# Side-chain swaps in a nanobody against YvoA

The target is YvoA, a helix-turn-helix transcriptional repressor from Eubacteriales, and the sequence used may cover just one domain.

Target sequence: MEWKLDDSRPIWPQLKEQLIIAIVAGRFQMGGSFPTVRELAEDAGVNRNTMQRALSELEHDGFVITNRTAGRTVTTDEGLVARMKEQIAMQNIEKFIREMEAIGYGADDIVKMIQERGVEKK

Starting nanobody: EVQLVESGGGVVQPGGSLRLSCAASGFTFRFNDMAWYRQAAGIERELIASITFPGNTDYVDSVKGRFTISRDNSENTMYLQMNSLRAEDTGLYYCARGDYFTGEYDYWGQGTLVTVSS

A model of the two together, with the target as the first chain:
């Protein structure tokens, strides 16, 4: 995975978010094998306990499932994945709008700017 | 504007029950974690129950088995069912809004008072 970690903030919520995005984007097959805590911690360059905390949250919320003998697998709950995808999309939209408003744009201006970008790409 | 309005508090005998409600507006309720905090006189506000965006619940030990947090996303409302109430449950009960990814709570309501006395 290509991690983007900001050391000025707690690491484990960032790991949780980036793993959820990877699941929602389909980078791990639904119902398929999920990497171990050790593999993920080594890949991200983080403490194993920090990665374990992020994975415990994913498991607690149903994004990964721990099997007694086979390690972790990715959820097959399509409804959960779809709701999380929508939540991530809306959170990004709200952040974008907030940042644009901070530099003086109103909602109507933002919509117009988005529409103009789409025309230019055609 | 974000608003959280608690209701359902009151005076109750030990062993009694109350159901608290938190009506939410001004944000997309179904995407947020929600929680109940309790504040007794002279004590810092404490988290007592939480419910995450996916619906997972957690409780402090002192209320486990007696309190049940729930949410109705279609009504933008969170609840706390409180059974087997004790004198030490007396306090001001706040609902709180949290961010699923950071686990931080950023908005609280005005609170509803629960008094457990004989």

The site on the target is mostly helical. It combines nonpolar Ile20, Phe63, Leu80, Met84, Ile88 and Met90 with polar or charged residues including Lys16, His60, Asp61, Arg83, Glu86 and Gln87. Numbering runs sequentially along each chain and follows no antibody scheme. Every structure and effect described here was computed, not measured.

## Round 1: Tyr100Gln

The model predicted impaired binding for Tyr100Gln. In the binder's CDR3, Tyr100 had nestled against target Lys16, Ile20, Asp61 and Met84, hydrogen bonding to Asp61 and, through its backbone, to Lys16. The variant could not be placed reliably. Glutamine can hydrogen bond but probably could not replace the ring's broad surface. The starting design remained the current lead.

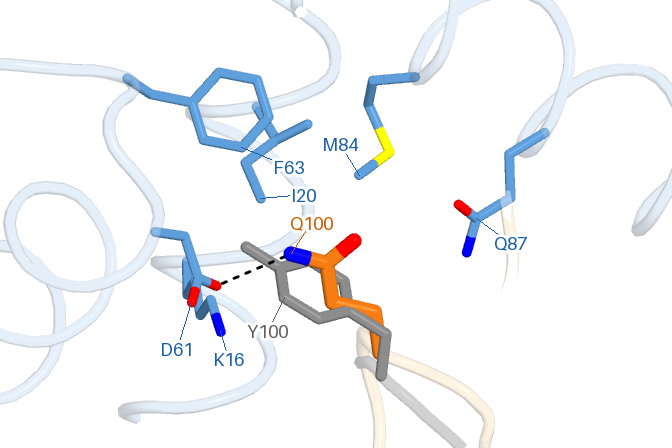
Tyr100Gln, with the old side chain gray, the new one orange, and target residues including Lys16, Ile20, Asp61 and Met84 blue. Only one of the repeated predictions is pictured each time, with dashes for its possible hydrogen bonds; some don't hold up in repeat predictions, and the text doesn't count them.

## Round 2: Asp58Ile, Tyr100Arg and Thr102Gln

The bottom line on Asp58Ile, Tyr100Arg and Thr102Gln was poorer predicted binding, with no dependable pose. Binder Asp58 and Thr102 had only grazed target His60 and Pro13, respectively. Losing Tyr100 was therefore a plausible cause, though the swaps were not separated.

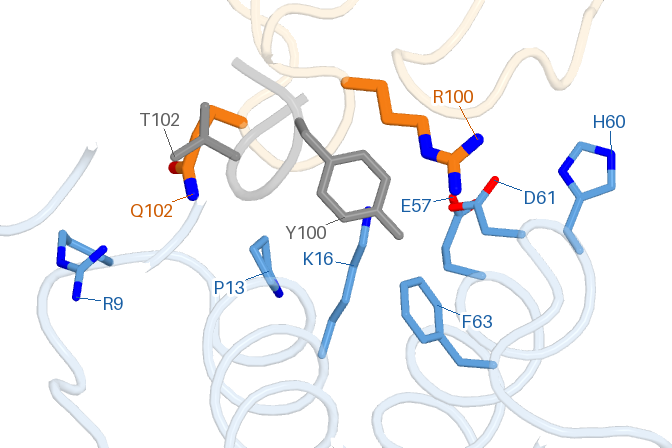
Tyr100Arg and Thr102Gln, overlaid on the earlier pose, near target Pro13, Lys16 and Asp61.

## Round 3: Thr28Pro, Asn56Gln and Asp99Leu

Together, Thr28Pro, Asn56Gln and Asp99Leu loosened the binder's predicted hold. Its Thr28 had brushed target Glu94, its Asn56 had rested on target His60, and its Asp99 had hydrogen bonded to target Gln91. The new arrangement was uncertain, and no single swap could be blamed.

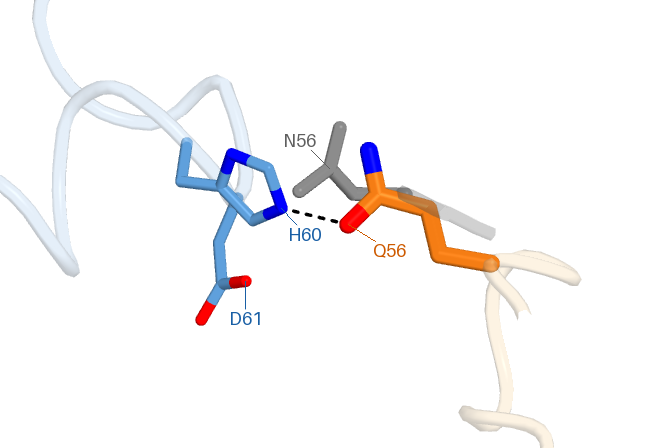
Asn56Gln beside target His60 and Asp61.

## Round 4: Asn56Arg

Model output for Asn56Arg indicated improved binding. In CDR2, arginine kept asparagine's packing against target His60 and added a hydrogen bond to it, probably helped by its longer reach. This variant became the current lead.

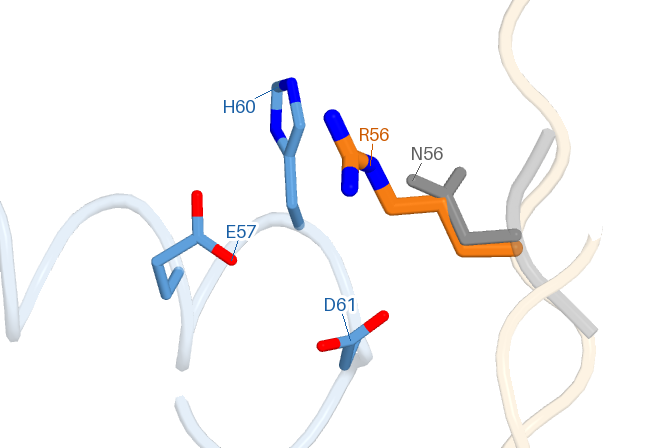
Asn56Arg with target Glu57, His60 and Asp61.

## Round 5: Thr52Arg

Thr52Arg came out with better predicted binding and was carried forward. This CDR2 threonine had scarcely met target Asp61, while arginine sat near target Lys16, a normally unfavorable pairing of positive charges. Binder Phe53 traded target Gln87 for Phe63 and Leu80, and binder Tyr100 lost its backbone hydrogen bond to Lys16. These mixed changes did not clearly explain the gain.

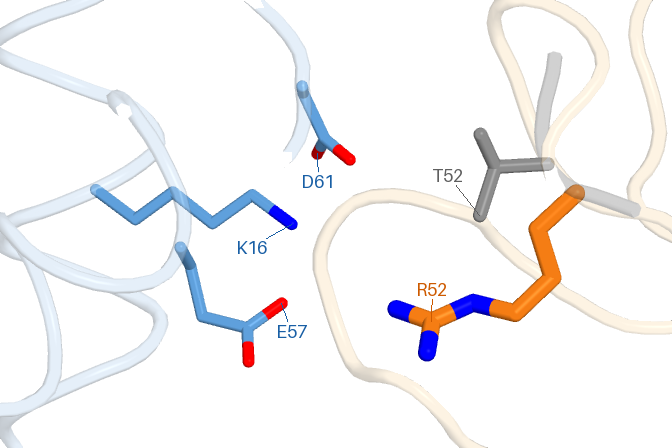
Thr52Arg with target Lys16, Glu57 and Asp61.

## Round 6: Asp99Tyr

Asp99Tyr left the modelled hold neither tighter nor looser. This CDR3 position exchanged a faint contact with target Gln91 for equally faint ones with Glu94 and Arg98, suggesting a peripheral role. Binder Phe53 regained target Gln87, and binder Arg52 no longer crowded target Lys16. The current lead kept Asp99.

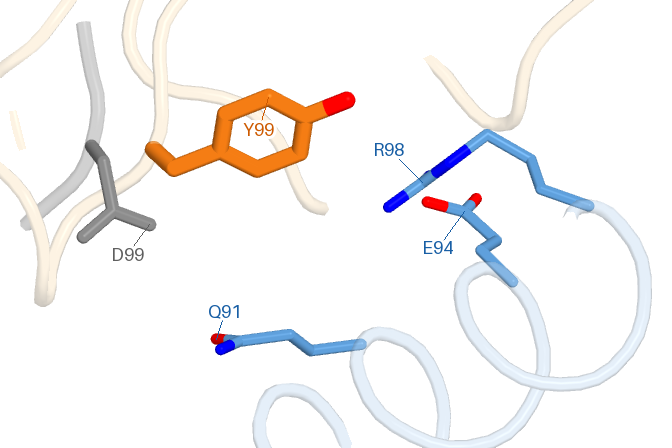
Asp99Tyr near target Gln91, Glu94 and Arg98.

## Round 7: Tyr100Leu

For Tyr100Leu, the model predicted severely impaired binding and gave no trustworthy placement. Tyrosine had hydrogen bonded to target Lys16 and Asp61 while covering Ile20 and Met84. Leucine lacks both ring and hydroxyl, so nonpolar character alone appeared insufficient.

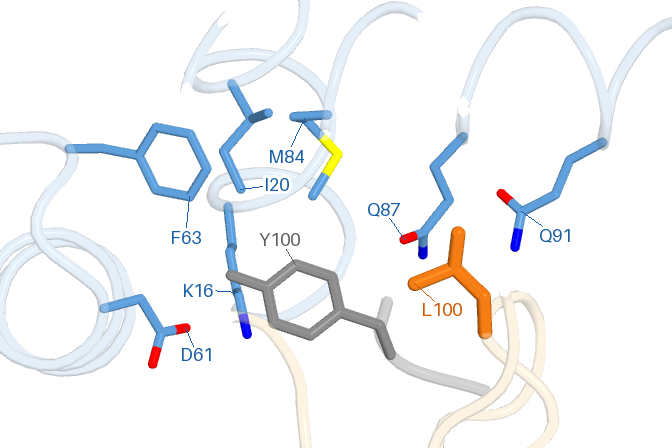
Tyr100Leu, overlaid on the earlier pose, among target Lys16, Ile20, Asp61 and Met84.

## Round 8: Phe53Tyr

The verdict on Phe53Tyr was far poorer predicted binding. The CDR2 phenylalanine had lain against target Phe63, Leu80, Arg83 and Met84, and the variant had no reliable pose. Tyrosine adds only a hydroxyl, which may have been hard to accommodate in these largely nonpolar surroundings.

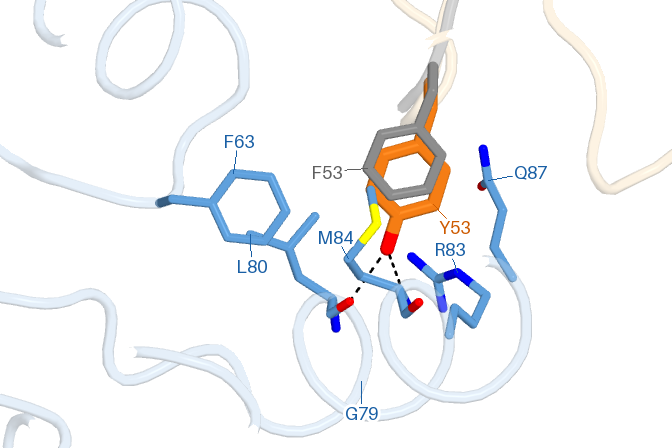
Phe53Tyr among target Phe63, Leu80, Arg83 and Met84.

## Round 9: Phe101Trp

The effect of Phe101Trp was a looser predicted hold. Tryptophan preserved this CDR3 position's packing with target Glu17, Ile20, Met84 and Ile88 and added a hydrogen bond to Gln91. The contacts did not explain the loss, though the larger ring may have fitted less comfortably.

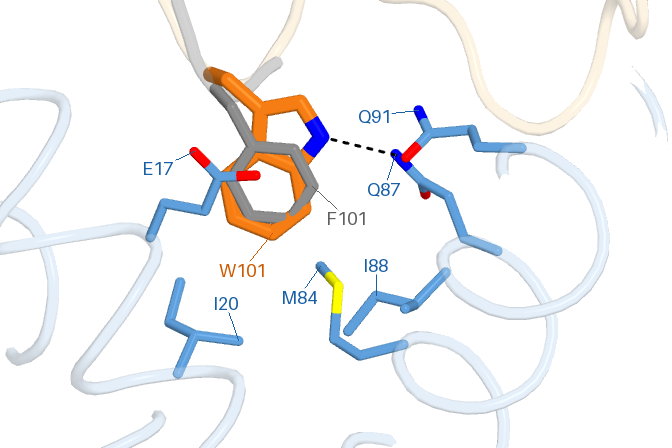
Phe101Trp with target Glu17, Ile20, Met84, Ile88 and Gln91.

## Round 10: Phe31Thr

The model reported improved binding for Phe31Thr, which joined the current lead. In CDR1, threonine still touched target Glu86, Gln87 and Met90 but lost the backbone hydrogen bond to Gln87. The benefit may have been indirect: binder Thr28 gained a backbone hydrogen bond to target Glu94, and binder Arg52 was no longer close to target Lys16.

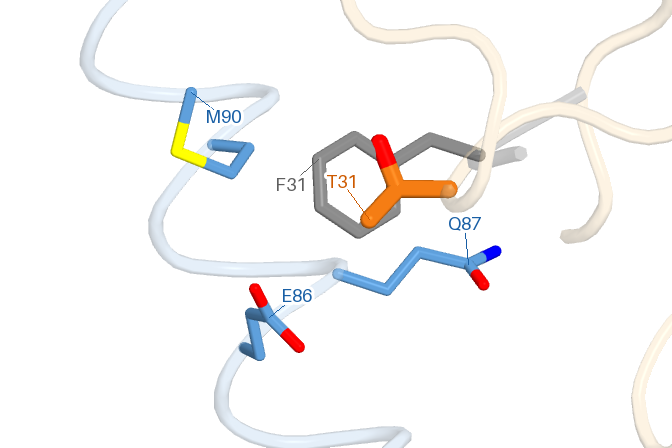
Phe31Thr against target Glu86, Gln87 and Met90.

## Round 11: Phe53Met

The bottom line on Phe53Met was much poorer computed binding. Methionine retained contact with target Arg83 and Met84 but lost Phe63 and Leu80. A flexible nonpolar chain apparently could not fill the space as the flat ring had.

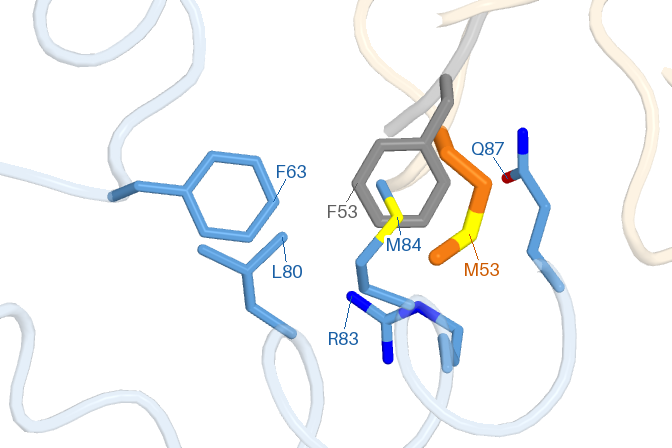
Phe53Met with target Phe63, Leu80, Arg83 and Met84.

## Round 12: Pro54Asn

Pro54Asn made the predicted hold far looser and left the pose unresolved. This CDR2 proline had leaned on target Asp61 and Leu80, with a backbone hydrogen bond to Arg83. Polar asparagine was probably a poor partner for Leu80.

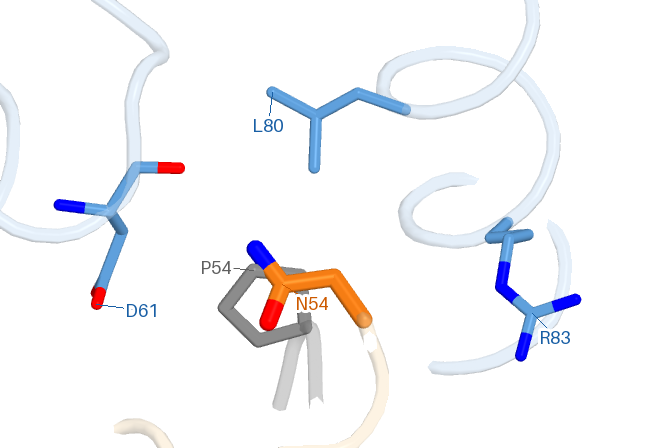
Pro54Asn near target Asp61, Leu80 and Arg83.

## Round 13: Arg30His

Model output for Arg30His showed essentially unaltered binding. This CDR1 residue's salt bridge to target Glu86 gave way to a hydrogen bond and packing with the same partner, apparently an even trade. The current lead kept Arg30.

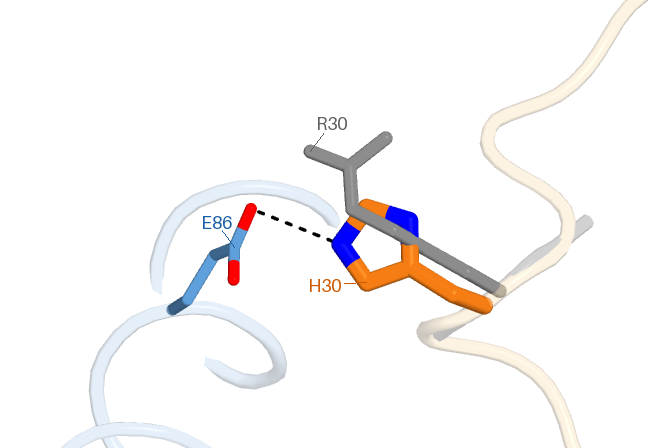
Arg30His beside target Glu86.

## Round 14: Arg30Tyr, Thr31Tyr and Pro54Trp

Arg30Tyr, Thr31Tyr and Pro54Trp together yielded better predicted binding, and all were carried forward. Binder Tyr30 replaced the salt bridge to target Glu86 with hydrogen bonds and packing to both Arg83 and Glu86. Binder Tyr31 left Glu86, stayed against target Gln87 and Met90, and restored the backbone hydrogen bond to Gln87. Binder Trp54 lost proline's backbone bond to Arg83 but extended its packing to target Phe63 and Met84.

Elsewhere, binder Arg52 formed a salt bridge with target Asp61, which binder Arg56 now also touched. Binder Phe53 shifted from target Phe63 to Gln87, and binder Thr28 lost its hydrogen bonds to target Glu94. This round alone could not apportion the credit.

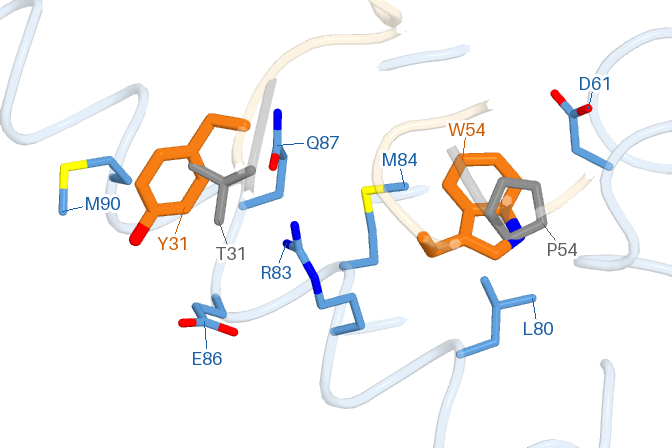
Pro54Trp and Thr31Tyr with target Asp61, Leu80, Met84, Gln87 and Met90.

## Round 15: Tyr31Thr, Arg52Leu and Tyr100Ala

With Tyr31Thr, Arg52Leu and Tyr100Ala, the modelled hold was far looser and no credible pose emerged. The swaps removed a ring lying on target Gln87 and Met90, a salt bridge to target Asp61, and most of binder Tyr100's side chain. Earlier rounds made the last a likely contributor.

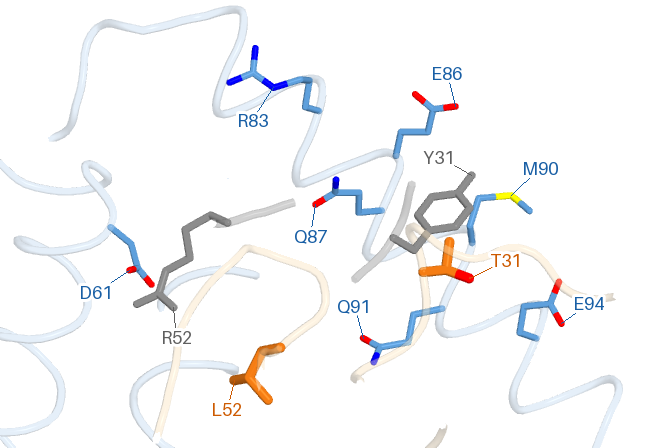
Tyr31Thr and Arg52Leu with target Asp61, Gln87 and Met90.

## Round 16: Tyr100Leu

Retried on the current lead, Tyr100Leu again gave severely impaired predicted binding and an uncertain placement. The remodelled CDR1 and CDR2 apparently could not compensate for losing tyrosine's contacts with target Lys16, Ile20, Asp61 and Met84.

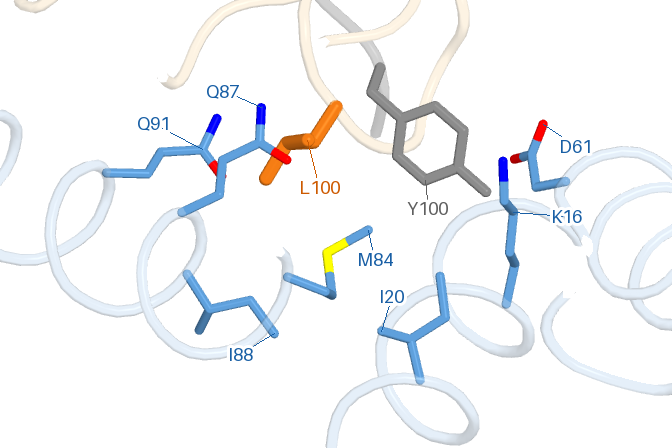
Tyr100Leu among target Lys16, Ile20, Asp61 and Met84.

## Round 17: Tyr31Leu, Arg56Gln and Phe101Asn

The upshot of Tyr31Leu, Arg56Gln and Phe101Asn was far poorer predicted binding, without a dependable structure. Binder Tyr31 had covered target Gln87 and Met90. Binder Arg56 had hydrogen bonded to target His60 and paired with Asp61's charge, while binder Phe101 had lain against target Glu17, Met84, Ile88 and Gln91. Lost charge, lost aromatic surface or both could have been responsible.

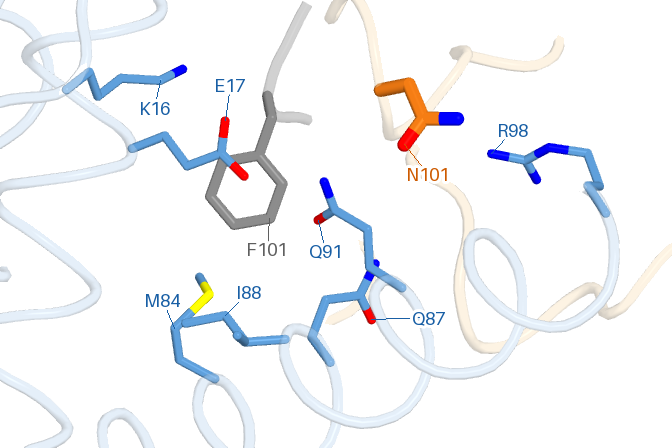
Phe101Asn, overlaid on the earlier pose, near target Glu17, Met84, Ile88 and Gln91.

## Round 18: Phe53Asp

Phe53Asp greatly loosened the predicted hold. Aspartate gained a salt bridge and a backbone hydrogen bond to target Arg83 and kept Gln87, but gave up packing against Arg83 and Met84. Among other shifts, binder Tyr30 lost target Glu86. A new charge pair seemed a poor substitute for the nonpolar ring.

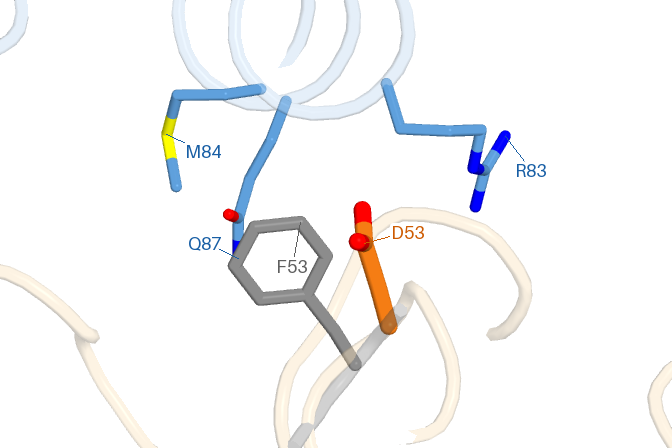
Phe53Asp with target Arg83, Met84 and Gln87.

## Round 19: Trp54Pro

The model predicted sharply impaired binding for Trp54Pro. Proline kept target Leu80 and recovered the backbone bond to Arg83, but lost Asp61, Phe63 and Met84, and the binder's CDR1 contacts also rearranged. This reversal isolated Trp54 as important alongside Tyr30 and Tyr31, probably because its broad ring spanned the nonpolar patch.

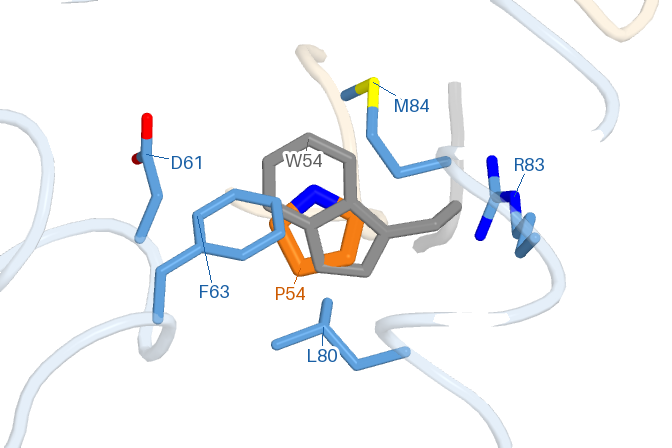
Trp54Pro with target Asp61, Phe63, Leu80, Arg83 and Met84.

## What this target wants from a binder

The best design came from round 14 and was predicted to bind far better than the start. It carried Arg30Tyr, Phe31Tyr, Thr52Arg, Pro54Trp and Asn56Arg.

Final nanobody: EVQLVESGGGVVQPGGSLRLSCAASGFTFYYNDMAWYRQAAGIERELIASIRFWGRTDYVDSVKGRFTISRDNSENTMYLQMNSLRAEDTGLYYCARGDYFTGEYDYWGQGTLVTVSS

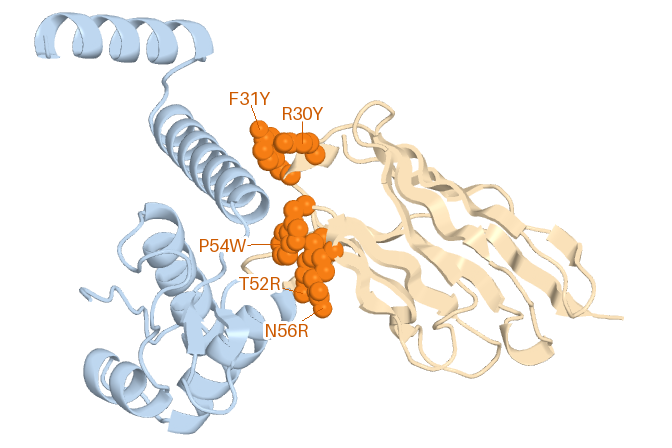
The whole final complex, with the target pale blue, the binder pale orange, and side chains that differ from the start as orange spheres.

The predictions favored an aromatic core around target Met84, made of binder Phe53, Trp54, Tyr100 and Phe101, with Tyr100 also hydrogen bonding to target Asp61. Beside it, they favored arginines at binder positions 52 and 56, which ended up paired with Asp61, with Arg56 also engaging target His60.

The edges appeared more tolerant. Binder position 30 accepted different partners for target Glu86, position 31 held either threonine or an aromatic ring, and position 99 took aspartate or tyrosine about equally.

The swaps to avoid, by these predictions, lay mainly in the binder's core: glutamine or leucine at 100; tyrosine, methionine or aspartate at 53; asparagine or a return to proline at 54; and tryptophan at 101. In that core, a well-fitting ring appeared to matter more than an added hydrogen bond or salt bridge.